# Editing a minibinder against a Paracoccaceae N-acetyltransferase domain-containing protein

Target sequence: MYLETERLVINNLSLNDLQFLTDLDSDPVVRKFIDGKVKNFDETRQYISENIDSYLQLGFGRYAVRSKEDLNPIGICGFLMENYGVDFGYRFSQSAWGRGIAKEAANSVIKYGCDQLKLKKIVGIVLPDNIASEKILISSGFTFVSMDEVWGKTIKKYEIKN

Starting binder: QSYLDEYDHLFTPELAELIKQGIKLLKKNNLEFEDEADRARYRELLEKQIAEFDELLADPDVSEADKAIYRRFRKRAKEMLASV

Backbone model:
């Protein structure tokens, strides 16, 4: 896949992105809004390998988000199959925060999921304290469904029906 | 999708078609199969995929590197079958 926005290039995550994603997922501030668990190099390699398997078997996965200026990765955004459905999620390096980058990426990737992938329903979950991520889901067209428990944590569940 | 060409050798025409058909049903239904015919067809496609992986894993001409990939594919197909 390939998407281009005002500031971003979005394409397949590959093992060439391993060091970037290791750096991203070793940051406890980044992981705080996911599950609170940092990842090492070997765990990150496993994650990328499973994400490539998802591309091959399911036709979707998480994608690399790159700065258009230098094509260096600054985050990931996309879809994973979870037991509750097709999950939309993202995370970005702290240097990208507060610049509207997550919203720009989310809008483009959600449109791709609906229009190109033809996904009928997409789920987004957020921790109750993650107001910024919740606002991005709402601005991307998600609507609130319920409070649920995932991985032993209370979460807000949002959905898009296409 | 050809952007993952380095993996093309993993897919016989039969296996590729089974996966393609499964992907269509999954996207249409997002694992919430209200249509029982779609659910039954998707389960059948997964069972056929698993059978193809079993044959590939038993084939002495398939490399150990490729077998490792087929084991991951088979595991995912079984997990999806259990959830549907």
């Amino acid at each position: 896949m390939y998407l281009e926005t005002e500031r971003l290039v979005i394409n397949n995550l590959s093992l060439n992105d391993l060091q970037f994603l290791t750096d991203l997922d070793s940051d406890p501030v980044v992981r705080k809004f996911i599950d609170g668990k940092v990842k090492n190099f070997d765990e990150t390699r496993q994650y990328i390998s499973e994400n490539i398997d998802s591309y091959l078997q399911l036709g979707f996965g998480r994608y690399a988000v790159r700065s258009k200026e230098d094509l260096n990765p600054i985050g990931i955004c996309g879809f994973l199959m979870e037991n509750y459905g097709v999950d939309f999620g993202y995370r970005f390096s702290q240097s990208a925060w507060g610049r509207g980058i997550a919203k720009e990426a989310a809008n483009s990737v959600i449109k791709y999921g609906c229009d190109q992938l033809k996904l009928k329903k997409i789920v987004g979950i957020v921790l109750p304290d993650n107001i910024a991520s919740e606002k991005i889901l709402i601005s991307s067209g998600f609507t609130f469904v319920s409070m649920d428990e995932v991985w032993g944590k209370t979460i807000k569940k949002y959905e898009i029906k296409n | 999708q050809s952007y993952l060409d380095e993996y093309d050798h993993l897919f016989t025409p039969e296996l590729a078609e089974l996966i393609k058909q499964g992907i269509k049903l999954l996207k249409k239904n997002n694992l919430e199969f209200e249509d029982e015919a779609d659910r039954a067809r998707y389960r059948e496609l997964l069972e056929k995929q698993i059978a193809e992986f079993d044959e590939l894993l038993a084939d002495p001409d398939v490399s150990e590197a490729d077998k490792a990939i087929y084991r991951r594919f088979r595991k995912r197909a079984k997990e999806m079958l259990a959830s549907v």

All structures and changes in binding described here are a computational model's predictions, not measurements.

## Step 1: F11M and L31R

Both edits fall in binder loops, where Phe11 rests on the target's Leu56 and Leu31 on its Met81. The calculation strongly disfavors the pair, and the starting design remains the current lead. No reliable pose emerges. Losing an aromatic ring could be costly, as could putting a charge against methionine.

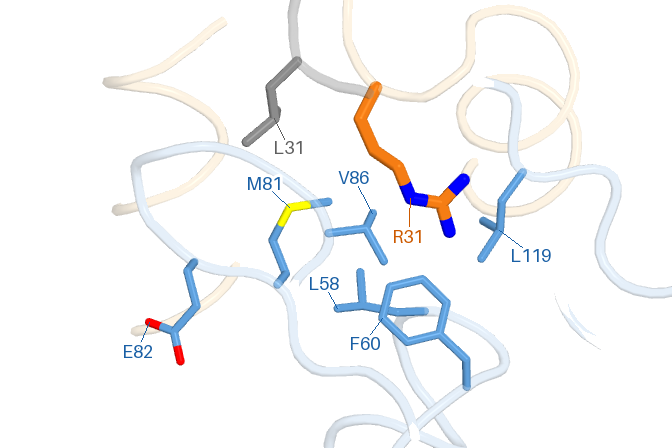
L31R near target Leu58, Phe60, Met81 and Val86, with the old side chain gray, the new one orange and target residues blue. Only one of the repeated predictions is pictured each time, with dashes for its possible hydrogen bonds; a bond that most other predictions lack is treated as absent in the text.

## Step 2: I23V and L31S

Ile23, in binder helix 2, lies against target Gln57 and Leu58, while Leu31 covers target Met81. This variant is disfavored and set aside. Its placement is uncertain, but both replacements are smaller, so they plausibly leave hydrophobic surface uncovered.

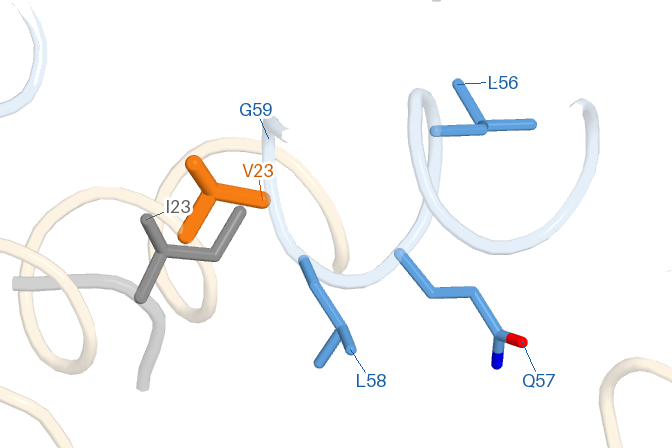
I23V beside target Leu56, Gln57, Leu58 and Gly59.

## Step 3: Y3R, I19L and I23E

Tyr3 in binder helix 1 touches target Asn12. In helix 2, Ile19 meets target Gln57, and Ile23 meets Gln57 and Leu58. The calculation is essentially indifferent, so the current lead stays. Arg3 still reaches Asn12, Leu19 only grazes Gln57, and Glu23 keeps Leu58. Tolerance of charge suggests that positions 3 and 23 are partly exposed.

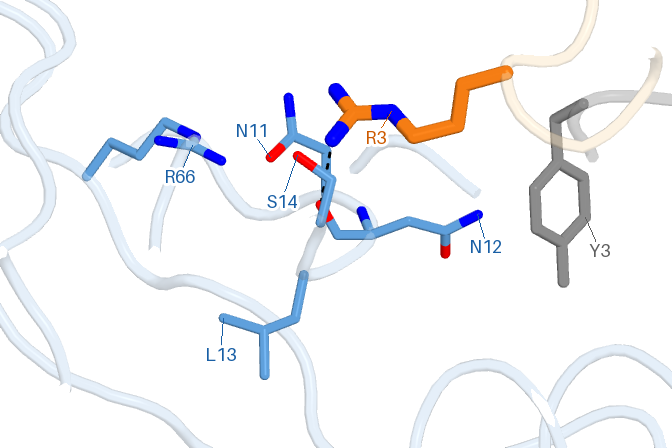
Y3R near target Asn11, Asn12, Leu13 and Arg66.

## Step 4: Y7F, L26F and K27L

Binder Tyr7, in helix 1, sits on target Ile52 and Leu56. In helix 2, Leu26 touches target Met81, while Lys27 contacts target Leu117 and shares a main-chain hydrogen bond with Lys120. The set is disfavored and dropped, with no dependable pose to inspect. Removing polar groups at 7 and 27 may hurt, but no single edit can be blamed.

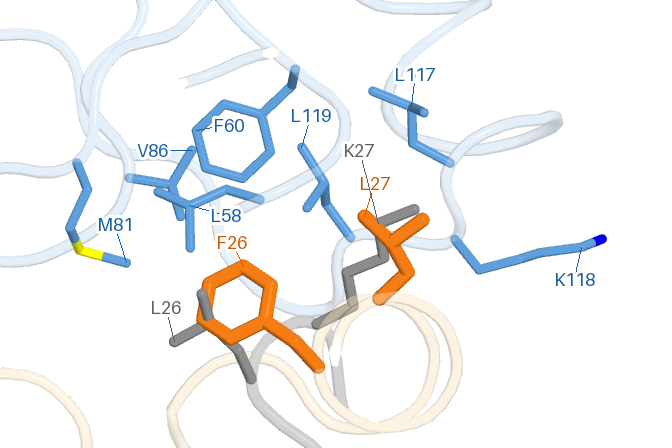
K27L and L26F among target Leu58, Phe60, Met81, Val86 and Leu117.

## Step 5: N30S, D61S and F73L

The binder's loop residue Asn30 hydrogen-bonds to the backbone of target Val86 and Lys121, and Asp61, in another loop, has no lasting contact. Phe73 in helix 4 lies across target Asp53, Leu56 and Gln57, its backbone bonded to Gln57. The calculation favors this combination, which becomes the current lead.

Ser30 bonds instead to the backbone of target Lys118 and touches Lys120, Leu73 keeps Asp53 and Leu56, and Ser61 stays clear. Binder Ile23, Leu26 and Leu31 gain target Gly59, Leu58 and Phe60, respectively, while Ile19 leaves Gln57, Leu26 leaves Met81 and Lys27 loosens from Leu117. The smaller side chains may let helix 2 settle differently.

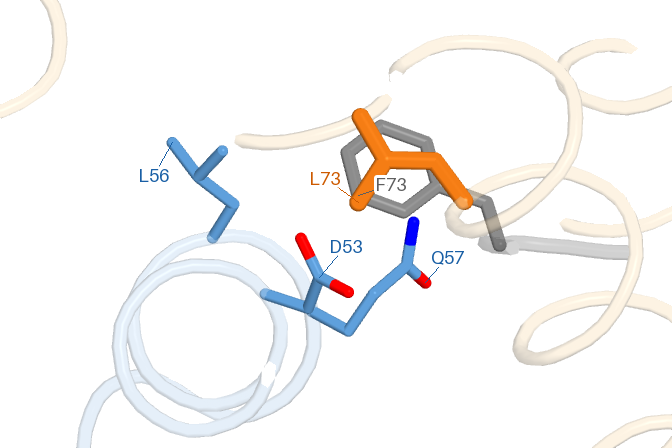
F73L against target Asp53, Leu56 and Gln57.

## Step 6: K27Q and A51K

Binder Lys27 now only brushes target Gln116, Leu117 and Lys118, and Ala51 in helix 3 makes no persistent contact. These edits are favored and carried forward.

Gln27 hydrogen-bonds to the backbone of target Leu58 and lies against Leu117 and Leu119. Binder Ser30 switches its bonding to the backbone of target Lys120 and Lys121, and Glu32 forms a salt bridge with Lys121, although Leu31 loses Phe60 and Leu73 loses Leu56. Since Lys51 stays off the target, the likelier contributor is Gln27, a neutral amide able to satisfy a backbone group among leucines.

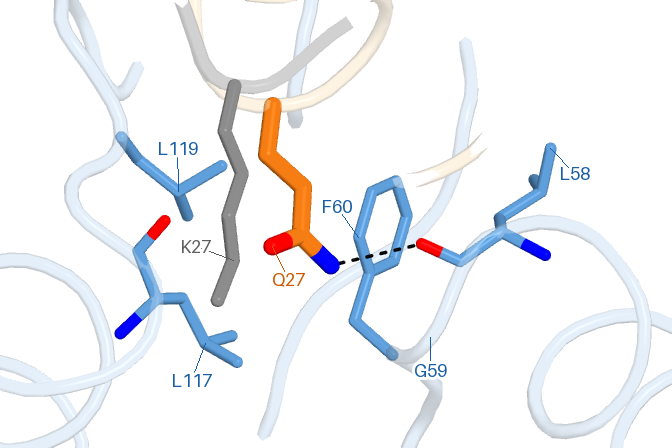
K27Q beside target Leu58, Gly59, Phe60, Leu117 and Leu119.

## Step 7: L4E and R72N

Leu4 in binder helix 1 contacts target Asn12, Ile52 and Tyr55, and Arg72 in helix 4 makes a salt bridge with target Asp53. The result is heavily disfavored, leaving the current lead in place. The model finds no convincing pose. Glutamate would face a largely nonpolar patch, and asparagine cannot supply the charge pair, so either could be responsible.

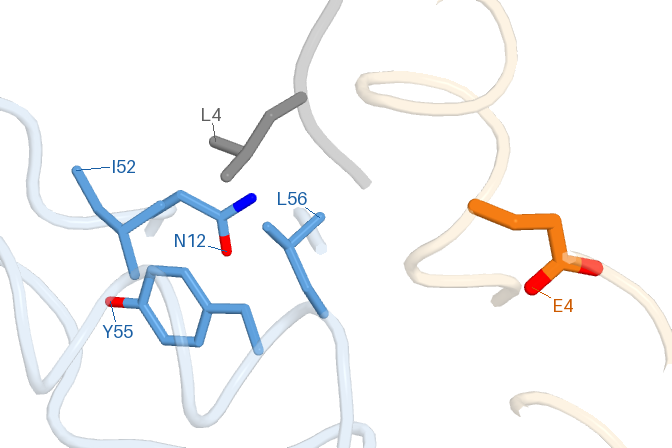
L4E near target Asn12, Ile52, Tyr55 and Leu56.

## Step 8: F11W and L73S

Binder Phe11 covers target Leu56. Leu73 rests on target Asp53 and Gln57, with a hydrogen bond from its backbone to Gln57. The calculation comes down firmly against the pair, and neither edit is kept. With the pose unresolved, I can only suggest that tryptophan is too bulky or that serine offers the target helix too little surface.

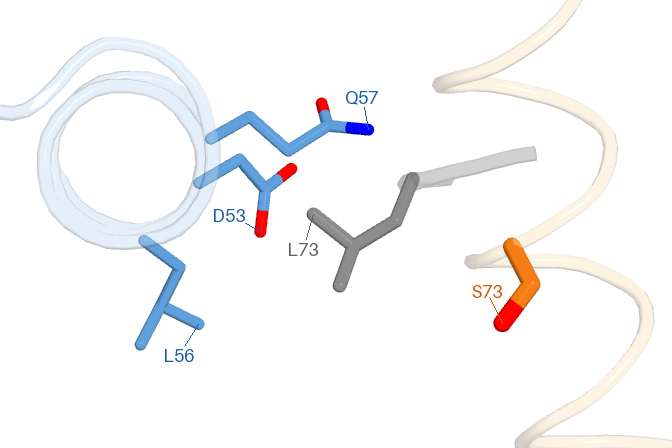
L73S near target Asp53, Leu56 and Gln57.

## Step 9: Q27R and F53P

Binder Gln27 bonds to the backbone of target Leu58 and touches Leu117 and Leu119. The binder's Phe53, in helix 3, just skims target Gln57. This variant is strongly disfavored and discarded.

Arg27 retains only Leu117, and Pro53 has no stable contact. Binder Ser30 returns to the backbone of target Lys118, and the Glu32 salt bridge disappears. Arginine seems to undo the arrangement seen with glutamine, though proline may also distort helix 3.

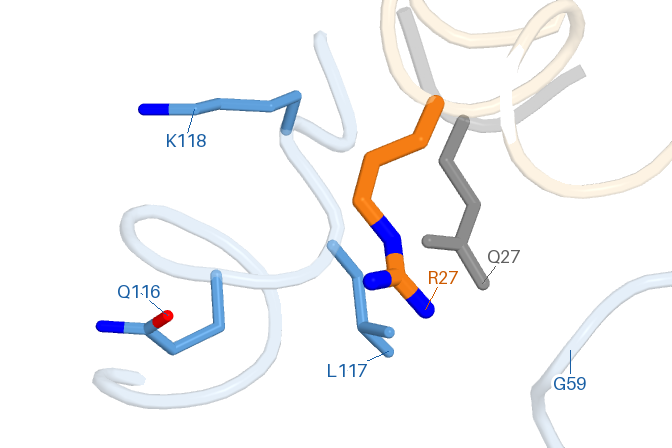
Q27R near target Gly59, Gln116, Leu117 and Lys118.

## Step 10: F11M and L73F

These edits replace binder Phe11, on target Leu56, and restore the original ring at Leu73, which contacts target Asp53 and Gln57. They are disfavored by a wide margin, so the current lead holds. Phe73 recovers its starting contacts, including Leu56, but Met11 no longer engages the target. That points toward position 11, although the reversal at 73 may contribute.

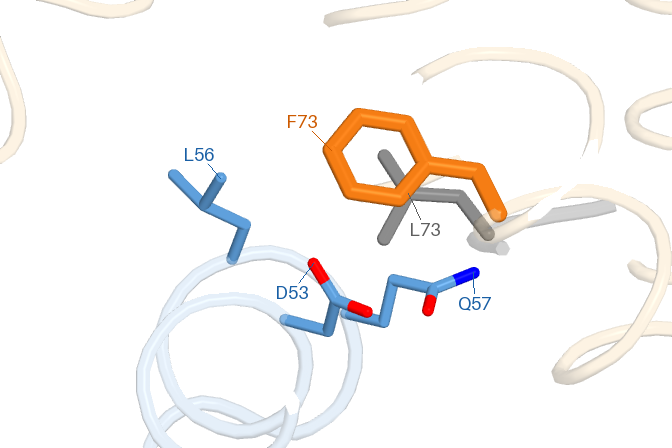
L73F against target Asp53, Leu56 and Gln57.

## Step 11: F11L and A77I

Binder Phe11 lies on target Leu56, while Ala77 in helix 4 scarcely reaches target Gln57. The calculation disfavors the edits, and they are not retained.

Leu11 makes only glancing contact with Leu56, Ile77 still hardly meets Gln57, and the binder shifts. Its Leu31, Leu73 and Arg76 gain interactions with target Phe60, Leu56 and Gln57, respectively, but Gln27 loses Leu58 and Leu119, and Ser30 loses its bond to Lys120. Leucine may lack the reach of the ring.

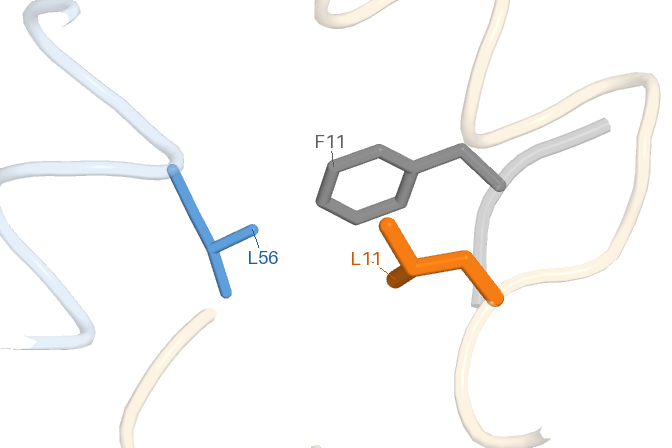
F11L beside target Leu56.

## Step 12: L26F and R76N

Binder Leu26 touches target Leu58. Arg76, in helix 4, bonds to the backbone of target Glu50 and runs along Asp53, Ser54 and Gln57. The pair is favored by the calculation and gives a new current lead.

Phe26 spreads over target Leu58, Phe60, Met81 and Val86, and Asn76 hydrogen-bonds to Asp53 and Gln57. Better hydrophobic filling and a compact polar contact could both help, apparently outweighing the loss of Ser30's bonds to target Lys120 and Lys121. L26F also appeared in step 4, so that setback probably reflects its companion edits or the earlier background.

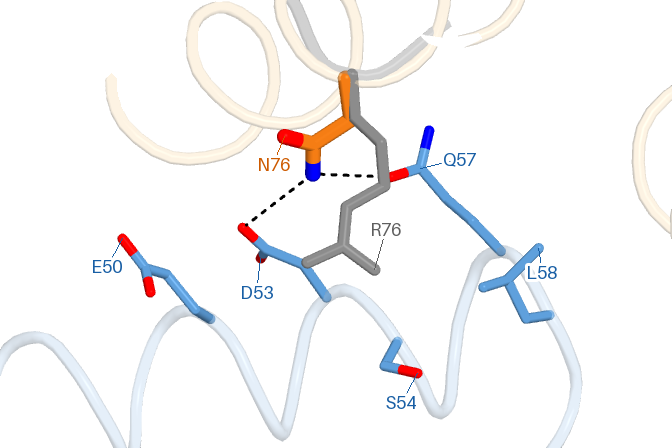
R76N near target Glu50, Asp53, Ser54, Gln57 and Leu58.

## Step 13: Y7I and F26Y

Binder Tyr7 covers target Ile52 and Leu56, and Phe26 occupies the patch formed by target Leu58, Phe60, Met81 and Val86. The variant is sharply disfavored and goes no further. No trustworthy pose is available. Tyrosine at 26 might bury an unpaired hydroxyl, while isoleucine at 7 gives up both ring and hydroxyl.

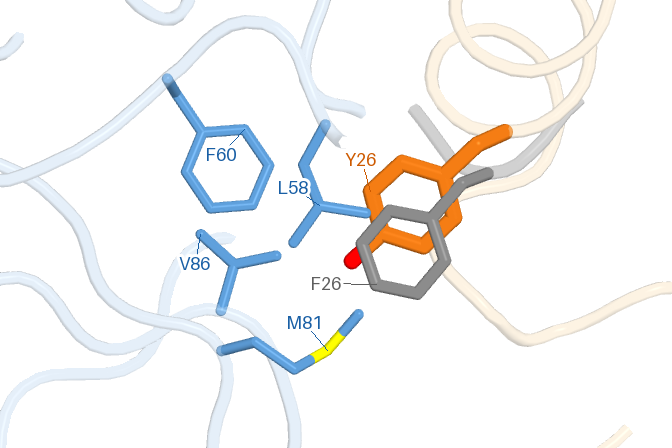
F26Y among target Leu58, Phe60, Met81 and Val86.

## Step 14: R72K and L73P

In binder helix 4, Arg72 pairs with target Asp53, and Leu73 contacts Asp53 and Gln57. The calculation strongly disfavors these edits, leaving the current lead unchanged.

Lys72 preserves the salt bridge, but Pro73 comes away from the target. Binder Asn76 loses its bond to Gln57, and Tyr7 leaves Ile52 and Leu56, with Tyr3 moving onto Leu56. Proline, which lacks a backbone NH and disrupts helices, is the likelier cause.

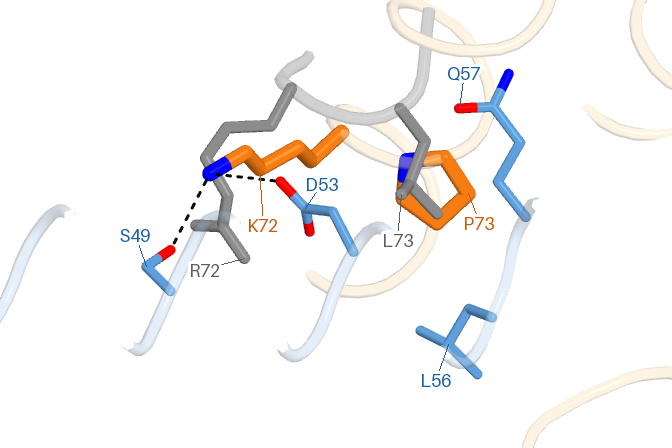
R72K and L73P near target Ser49, Asp53, Leu56 and Gln57.

## Step 15: Q27H and L31M

Binder Gln27 bonds to the backbone of target Leu58, touches Leu119 and shares a main-chain hydrogen bond with Lys120. Leu31 contacts target Met81 and Asn83. This pair is favored and becomes the current lead.

His27 keeps those interactions, adds a bond to the backbone of target Leu117, and nestles against Gly59, Phe60 and Leu117. Met31 holds only Met81. The imidazole, combining a flat face with hydrogen-bonding nitrogens, probably explains the gain, though the edits are not tested separately.

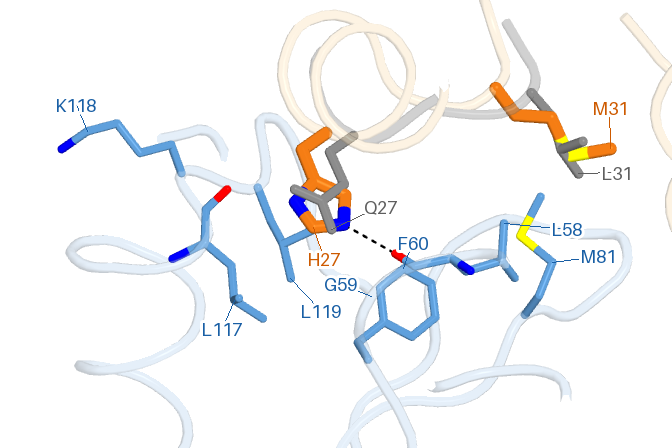
Q27H and L31M near target Leu58, Gly59, Phe60, Met81, Leu117 and Leu119.

## The final design

The best design overall comes from step 15: QSYLDEYDHLFTPELAELIKQGIKLFHKNSMEFEDEADRARYRELLEKQIKEFDELLADPSVSEADKAIYRRLRKNAKEMLASV

It carries L26F, K27H, N30S, L31M, A51K, D61S, F73L and R76N. The calculation favors it greatly over the start and predicts its interface with confidence.

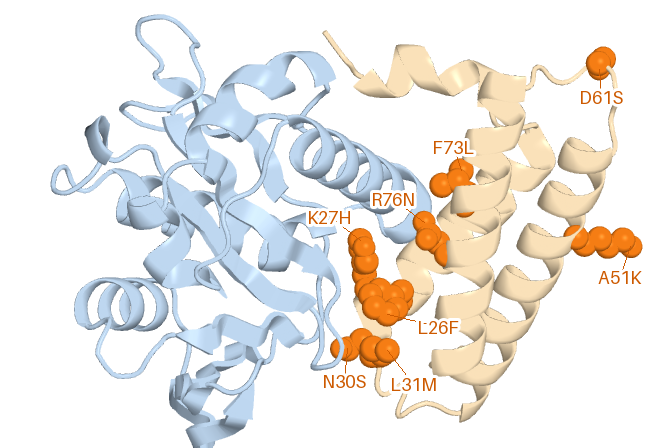
The final complex, with the target pale blue, the binder pale orange and side chains that differ from the start as orange spheres.

## What this target wants

Because every step combines edits, these preferences are inferences. The predictions favor aromatic cover on the target's Ile52, Tyr55 and Leu56, supplied by binder Tyr3, Tyr7 and Phe11. Position 3 appears tolerant, but every variant replacing Tyr7 or Phe11 is disfavored.

Around target Phe60, Met81 and Val86, they favor phenylalanine at binder position 26, with leucine or methionine at 31 against Met81. Position 27 suits glutamine or histidine, which can bond to target backbone while lying against Leu117 and Leu119. Nearby, binder Glu32 pairs with target Lys121.

Facing target Asp53 and Gln57, the favored arrangement is a positive charge at binder position 72, a hydrophobic residue such as leucine at 73 and a short amide at 76.

The predictions argue against helical prolines, arginine or leucine at 27, and polar replacements at the binder's hydrophobic positions 4, 26, 31 and 73.